Side-chain changes in a minibinder directed at SFH5

A lysine projecting from one helix was the most distinctive residue of this site on SFH5, a yeast phosphatidylinositol transfer protein. Around it lay other charged side chains and a broad nonpolar surface, faced by the two helices of a 63-residue minibinder. All structures and binding effects described here were inferred by computation, not observed.

Target sequence: MSTPEEQEKLVNQFVEQFPDIVEEADYDELWGNQLDPKGSYYKESIAKKLATKFLRANRWDLELAKEQLKNTLIWRKEFNPLSAGFREKHDEKFDVLGVITYHSEQTVPNIKLINWNLYGNVKEPRTIFEDLPTFMRWRVGLMEQALQMLNFEDDTNEYMVQIHDYKNVAFLKLDPSVKKGSKSVIEIFTSYYPEVMSRKYFVNVPLILSWVYTLVKTFVPKETSRKFQVLSNSKDVGSSLGDLVPTDYGGKGKKLEDQRFNFNKTGREAVLSDYAAYLLQKQFTEELD

Starting binder: MDKKLKILRKFAKKLDDEADKMEDRSDGDDDDDDGDLYVILYIALNILLSILKDTDDDDDDDD

Computed backbone of the complex, before any changes:
Amino acid sequence: MSTPEEQEKLVNQFVEQFPDIVEEADYDELWGNQLDPKGSYYKESIAKKLATKFLRANRWDLELAKEQLKNTLIWRKEFNPLSAGFREKHDEKFDVLGVITYHSEQTVPNIKLINWNLYGNVKEPRTIFEDLPTFMRWRVGLMEQALQMLNFEDDTNEYMVQIHDYKNVAFLKLDPSVKKGSKSVIEIFTSYYPEVMSRKYFVNVPLILSWVYTLVKTFVPKETSRKFQVLSNSKDVGSSLGDLVPTDYGGKGKKLEDQRFNFNKTGREAVLSDYAAYLLQKQFTEELD
Amino acid sequence: MDKKLKILRKFAKKLDDEADKMEDRSDGDDDDDDGDLYVILYIALNILLSILKDTDDDDDDDD
């Protein structure tokens, strides 16, 4: 167990090693932020917060945190998540699956930004999940859009809420690619997006699962247990997220479609950091050569 | 190794194996009551995997 003083030392040590990590990965962008301290877009406060997130994800083990960050930067260089979120067009069929809402008037820390996953809106899962690479470009892109709405200099807006809604999910019984797709999403988000979720809700699940997961939560550490809510009725969400969520989720808010913040509808430039915009412009210019 | 977490990992593997068996033996008939069970297993597996992957966060006993 590390003390606050030991944690601060580890963060400083980690940030001091960013130049070496960036050199080894040959890439310095993380969630729209520059990690090379010589770069014009570098902000030390953000670098320390991002370092803290990777340390937290690795139980404050510096070498494991360094390895995860390096692997994340290597993956980002190869996958290009910024392009997936802000340059590429995705098939409109995906729009029904994912919604982002942002509640600037929310006063409770770290629940302003909500990513909604609406699994019951898919009628034909093979059209969504059989082409896993295409689905993953869309899904990672949605995560990147959400991340640009966070502020890593603001402890009250550095995490988002994730909601998984299983209402009307009959399609799952027919297609093994759905299970494979879900596992791939979990693996990528755990590997390359550590410590970005404050809470996860699984709602409109079969009642038996709400009871089973009350028991399962006694098998995990208390901090993990606090992050997860498994609810048979989506209207129980409002008791913890408040009145801004839609009435279908126990709040007093407008329907999700009226709250939807989606970069395809609001414009890509609305959420881009300056460094992300610079990198995307640079990539576009190089492709014309 | 935390004995409770090891139990949960075995549970996740059993759910995964049972879902695979149902996938292998299904002919896609929507009338099958086993299809409803498959949906339950799939949701349970997703939640459990999410919890287990997140359990690598800092989990101080004295928090």

Each candidate was made from, and compared with, the parent sequence, meaning the best design up to that point. All changes were in the binder.

1. Leu49Phe + Ser50Ala left predicted binding about the same. In helix 2, Phe49 kept the leucine's contact with target Lys183 and also reached Ile186, while Ala50 gave up the serine's hydrogen bond to target Lys200. The gain and loss may have offset each other, and the starting design remained the parent.

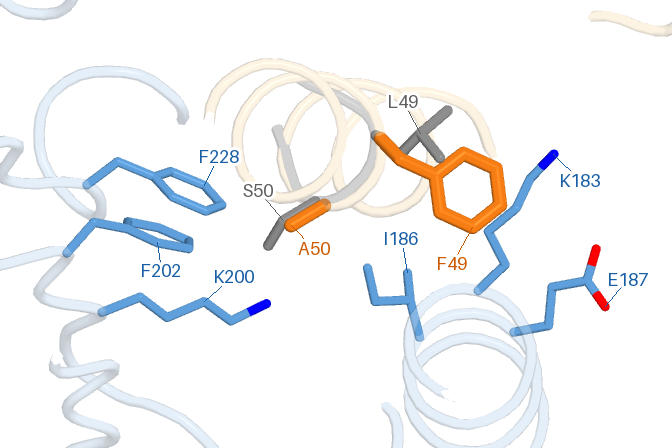
Leu49Phe + Ser50Ala near target Lys183, Ile186 and Lys200, with old side chains in gray, new ones in orange and target residues in blue. Here and below, any dashes link polar atoms that lie close in one sampled model; the discussion ignores those that don't recur across predictions.

2. The Leu5Ile + Asp30Gln + Asp57Glu candidate showed essentially unchanged predicted binding. In helix 1, Ile5 lost the leucine's contact with target Val220. Loop residue 30 moved from target Leu174 to Lys173, and loop residue 57 only grazed the target in either form. None was retained.

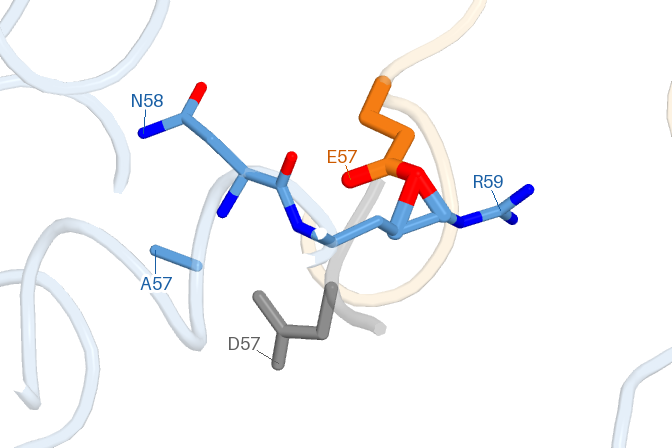
Asp57Glu near target Ala57, Asn58 and Arg59, with the old binder laid onto the new pose.

3. Leu8Ile + Asp30Ala + Asp54Val made predicted binding weaker and was discarded. Ile8 in helix 1 still met target Phe219 but no longer Val216, while Ala30 stayed against Leu174. In helix 2, Val54 lost both the aspartate's salt bridge to target Lys200 and its contact with Phe228. The losses at 8 and 54 were plausible causes, though neither was isolated.

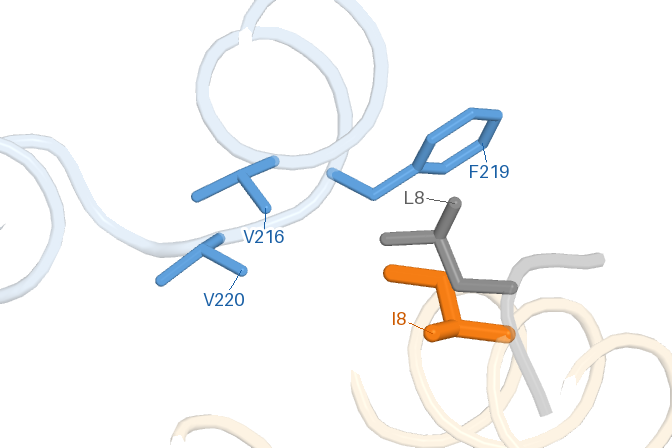
Leu8Ile beside target Val216, Phe219 and Val220.

4. Against the parent sequence, Asp16Gln lost heavily on predicted affinity and was rejected. Asp16, in helix 1, had formed salt bridges with target Lys179 and Lys183; with glutamine, the binder could not be placed reliably. An amide can hydrogen-bond but cannot balance positive charge, which suggested that these lysines needed an acidic partner.

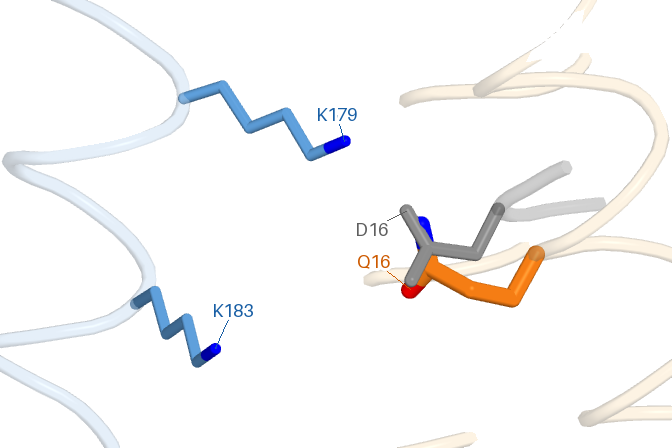
Asp16Gln with target Lys179 and Lys183.

5. The affinity of Lys53Met + Thr55Asn was estimated to be close to that of the parent, which was kept. Late in helix 2, Met53 lay against target Ile186, Glu187 and Thr190 but could not preserve the lysine's salt bridge to Glu187. Asn55 traded contact with target Pro221 for a hydrogen bond to Thr224, and binder Asp54 gained a salt bridge to target Lys227, possibly compensating.

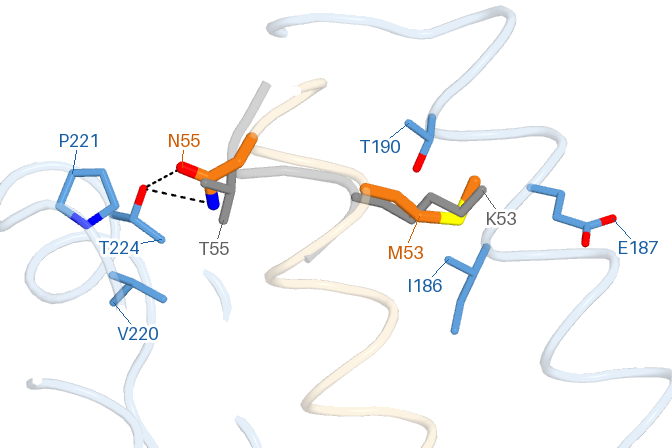
Lys53Met + Thr55Asn among target Ile186, Glu187, Thr190, Pro221 and Thr224.

6. According to the model, Asp16Tyr probably lowered affinity sharply, and it was dropped. No dependable complex emerged once the bridge to target Lys179 and Lys183 was removed. Tyrosine and glutamine differ in shape but are both neutral, so lost charge was the simplest explanation for both results.

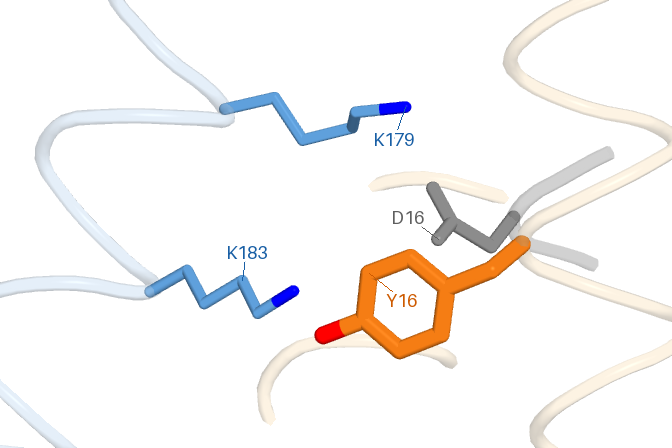
Asp16Tyr with target Lys179 and Lys183.

7. Leu8Ser was predicted to bind far worse and was not adopted. Leucine had covered target Val216 and Phe219, whereas the serine candidate had no well-defined binding position. A small hydroxyl side chain presumably could not bury this nonpolar patch, consistent with the milder decline of the Ile8 candidate.

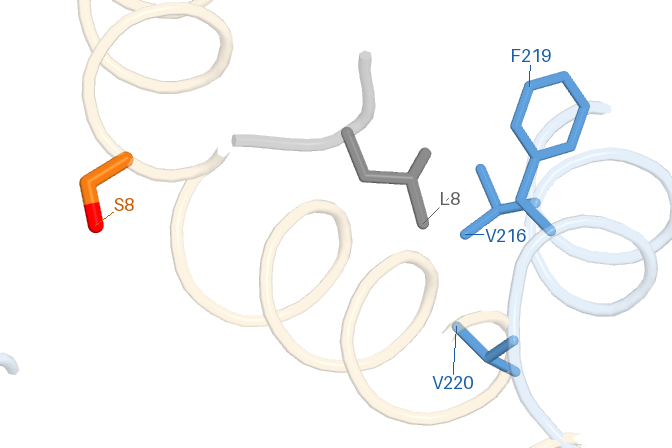
Leu8Ser near target Val216, Phe219 and Val220, with the variant laid onto the earlier design's pose.

8. Asp62Arg showed no appreciable change in predicted binding. Neither side chain at this position in the C-terminal tail engaged the target consistently, which probably explained why reversing the charge mattered so little. The parent stood.

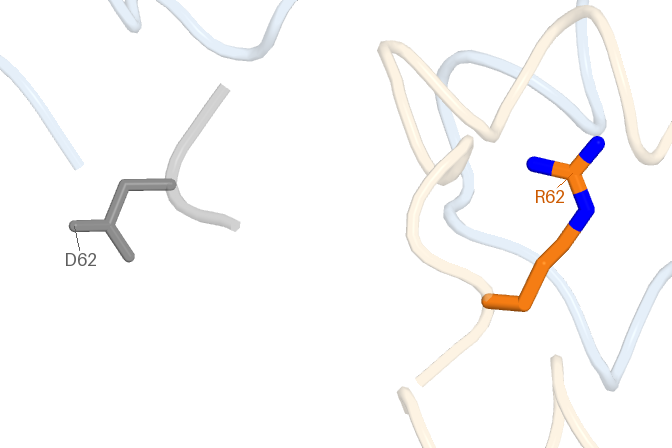
Asp62Arg, with the old binder laid onto the new pose and no target residue close enough to draw.

9. Ala19Leu + Ile40Thr made predicted binding stronger and became the new parent. Residue 19, in helix 1, still touched target Lys179, and residue 40, in helix 2, still touched Pro206 and Leu209. Binder Ile51 gained contact with target Val220, while Ser50 lost its hydrogen bond. Leucine may have covered the lysine's hydrocarbon stem more fully, but the contacts neither explained the gain clearly nor assigned it to one change.

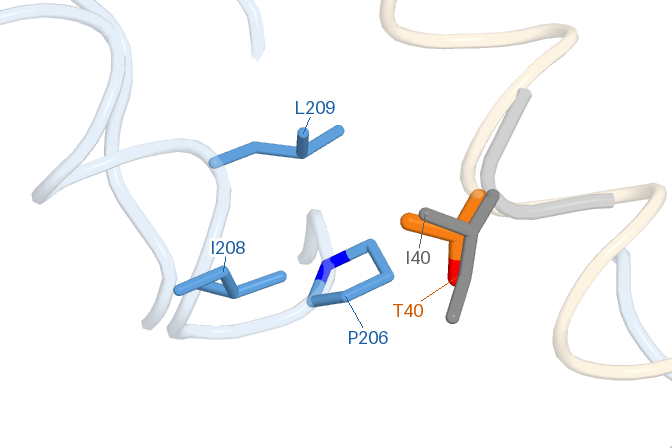
Ile40Thr beside target Pro206, Ile208 and Leu209.

10. Asp54Glu + Thr55Asn tied with the parent on predicted affinity and was set aside. The longer Glu54 kept its links to target Lys200 and Phe228 and added a salt bridge to Lys227; Asn55 added a hydrogen bond to Thr224. Such polar bonds may barely repay the cost of displacing water.

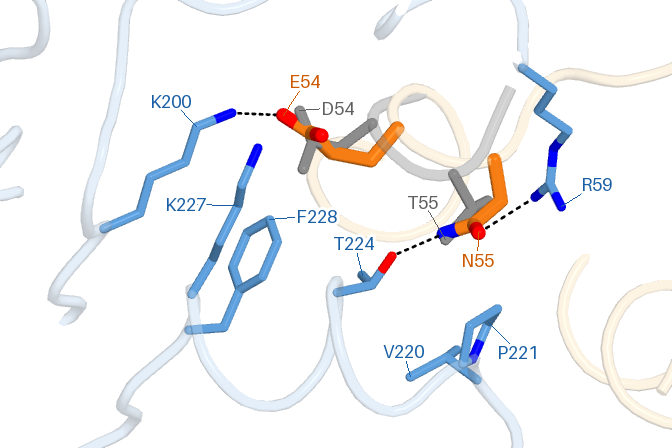
Asp54Glu + Thr55Asn with target Lys200, Pro221, Thr224, Lys227 and Phe228.

11. The affinity of Asn46Ile was estimated to be higher than that of the parent, which it replaced. Midway along helix 2, the asparagine had only brushed target Tyr166, Ser182 and Ile186. Isoleucine settled against Ser182 and Ile186, and binder Glu23 gained a salt bridge to target Lys179. Exchanging a poorly engaged amide for a nonpolar side chain probably improved the fit.

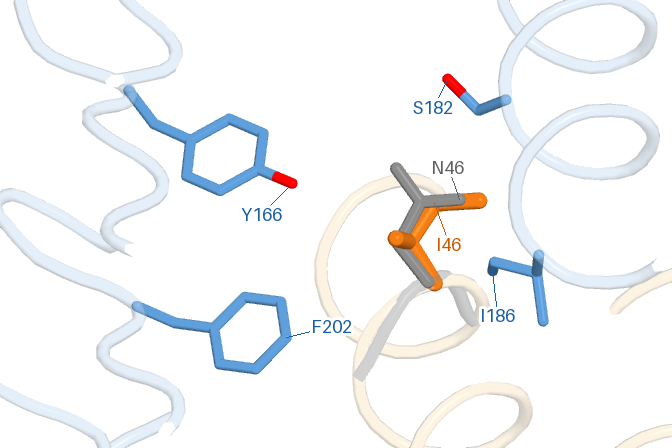
Asn46Ile among target Tyr166, Ser182, Ile186 and Phe202.

12. In the model, Ser26Ala + Thr55Asn + Asp56Gly probably did not alter affinity, and none was carried forward. Ala26, in the loop between the helices, made closer contact with target Leu174. Asn55 again exchanged target Pro221 for a hydrogen bond to Thr224, while Gly56 in the tail lost the aspartate's salt bridge to Arg59. These peripheral effects were presumably small or offsetting.

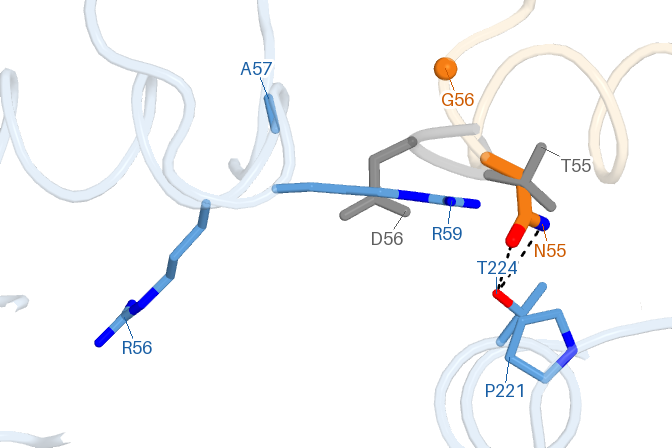
Thr55Asn + Asp56Gly near target Arg59, Pro221 and Thr224.

13. Tyr42Leu was expected to bind about as well as the parent, so tyrosine stayed. Leucine at this helix 2 position preserved contact with target Val178 and Lys179 but lost the hydrogen bond to Ser182. Nonpolar coverage seemed to matter more here than the hydroxyl.

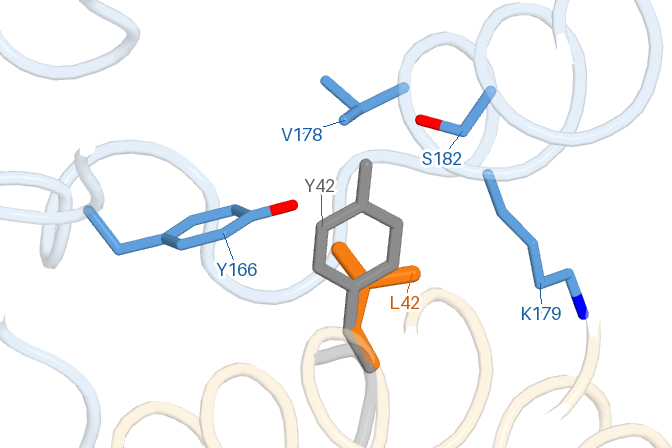
Tyr42Leu beside target Val178, Lys179 and Ser182.

14. Val39Asp showed reduced predicted binding and was discarded. Early in helix 2, valine had rested against target Lys173; aspartate instead met Phe171 and hydrogen-bonded to its backbone. That bond probably did not make up for placing a charge beside a largely nonpolar loop.

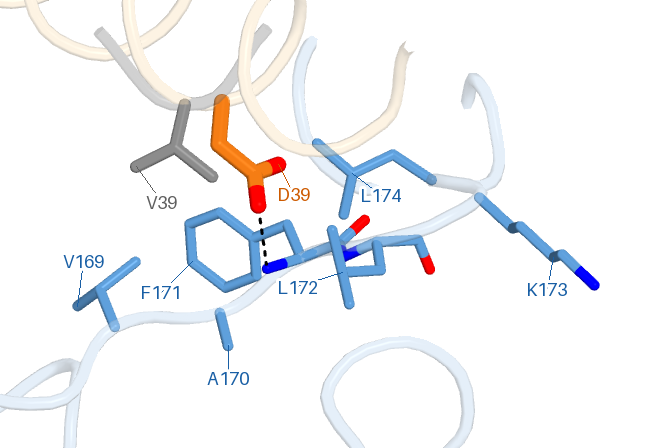
Val39Asp at the target loop from Val169 to Leu174.

15. Asp30Val + Leu49Phe + Ser50Ala made predicted binding stronger and became the parent. Asp30 had no persistent contact by this stage, whereas Val30 lay against target Leu172 and Leu174 and formed a backbone-to-backbone hydrogen bond with Leu172. Phe49 extended from target Lys183 to Ile186 and Glu187, and Ala50 remained against Phe228. Binder Lys53 lost its salt bridge to Glu187. The tie in candidate 1 hinted that Val30 mattered, but the parent had since changed, so credit remained uncertain.

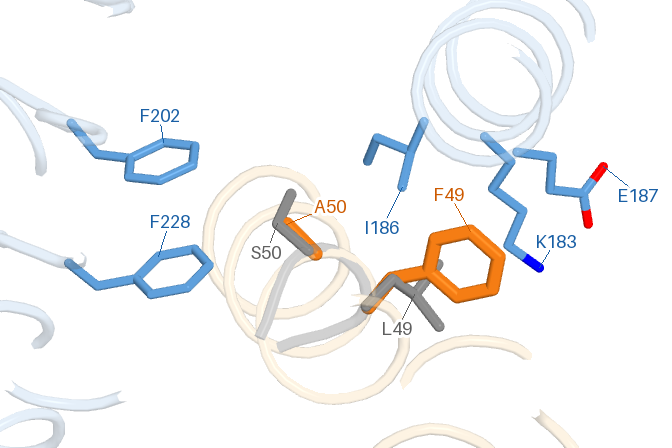
Leu49Phe + Ser50Ala with target Lys183, Ile186, Glu187, Phe202 and Phe228.

16. Against this parent, Lys53Met + Thr55Asn fell far behind on predicted affinity and was rejected. Lys53 had touched target Ile186, and Thr55 had touched Pro221 and made a backbone hydrogen bond to Arg59; the candidate yielded no trustworthy binding arrangement. The same pair had been neutral in candidate 5, so its effect apparently depended on the surrounding sequence. The contacts did not reveal why.

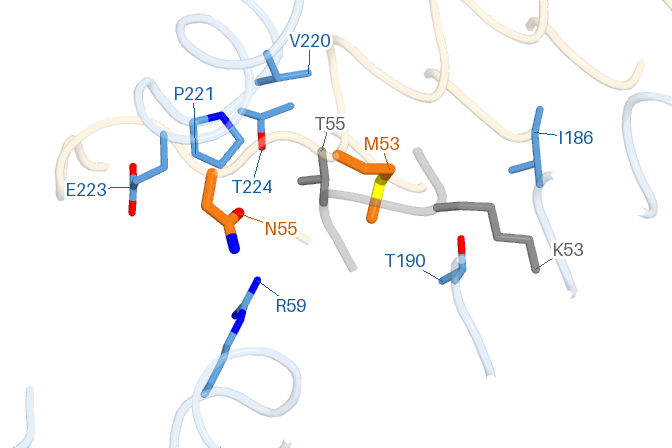
Lys53Met + Thr55Asn near target Arg59, Ile186 and Pro221, with the variant laid onto the earlier design's pose.

The best design was candidate 15, carrying Ala19Leu + Asp30Val + Ile40Thr + Asn46Ile + Leu49Phe + Ser50Ala. It was predicted to bind far better than the starting design, with a confidently modelled interface.

Final binder: MDKKLKILRKFAKKLDDELDKMEDRSDGDVDDDDGDLYVTLYIALIILFAILKDTDDDDDDDD

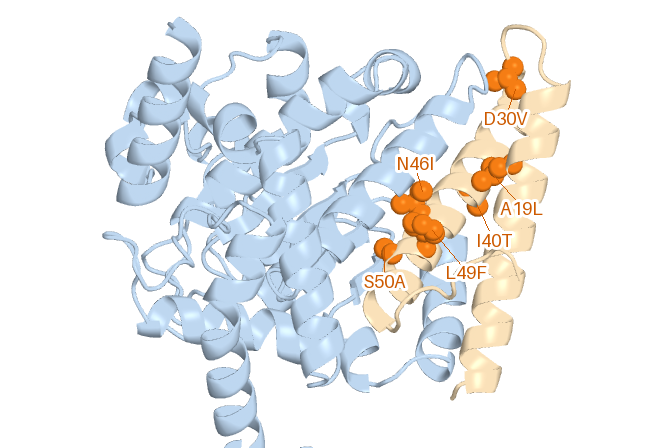
The whole final complex, with the target in pale blue, the binder in pale orange and side chains differing from the start as orange spheres.

The predictions favored an acidic residue at binder position 16, facing target Lys179 and Lys183, with binder Asp20 and Glu23 also pairing with Lys179. They favored leucine at 8 against target Val216 and Phe219, and isoleucine at 46 near Ser182. Binder Ile43, Ile47 and Ile51, never varied, covered the nonpolar surface including target Phe202, Leu209, Tyr213 and Phe228. Support for Leu19, Val30, Thr40, Phe49, Ala50 and an acid at 54 facing target Lys200 came only from combined changes. Position 42 accepted tyrosine or leucine, and position 62 either charge.

The predictions argued against a neutral residue at 16, a small polar one at 8, an acid at 39, and Met53 with Asn55 in the final sequence. Added polar bonds at the edge brought no evident gain. Overall, they favored a binder that matched the target's paired lysines with negative charge and covered the neighboring nonpolar surfaces with well-fitting hydrophobic side chains.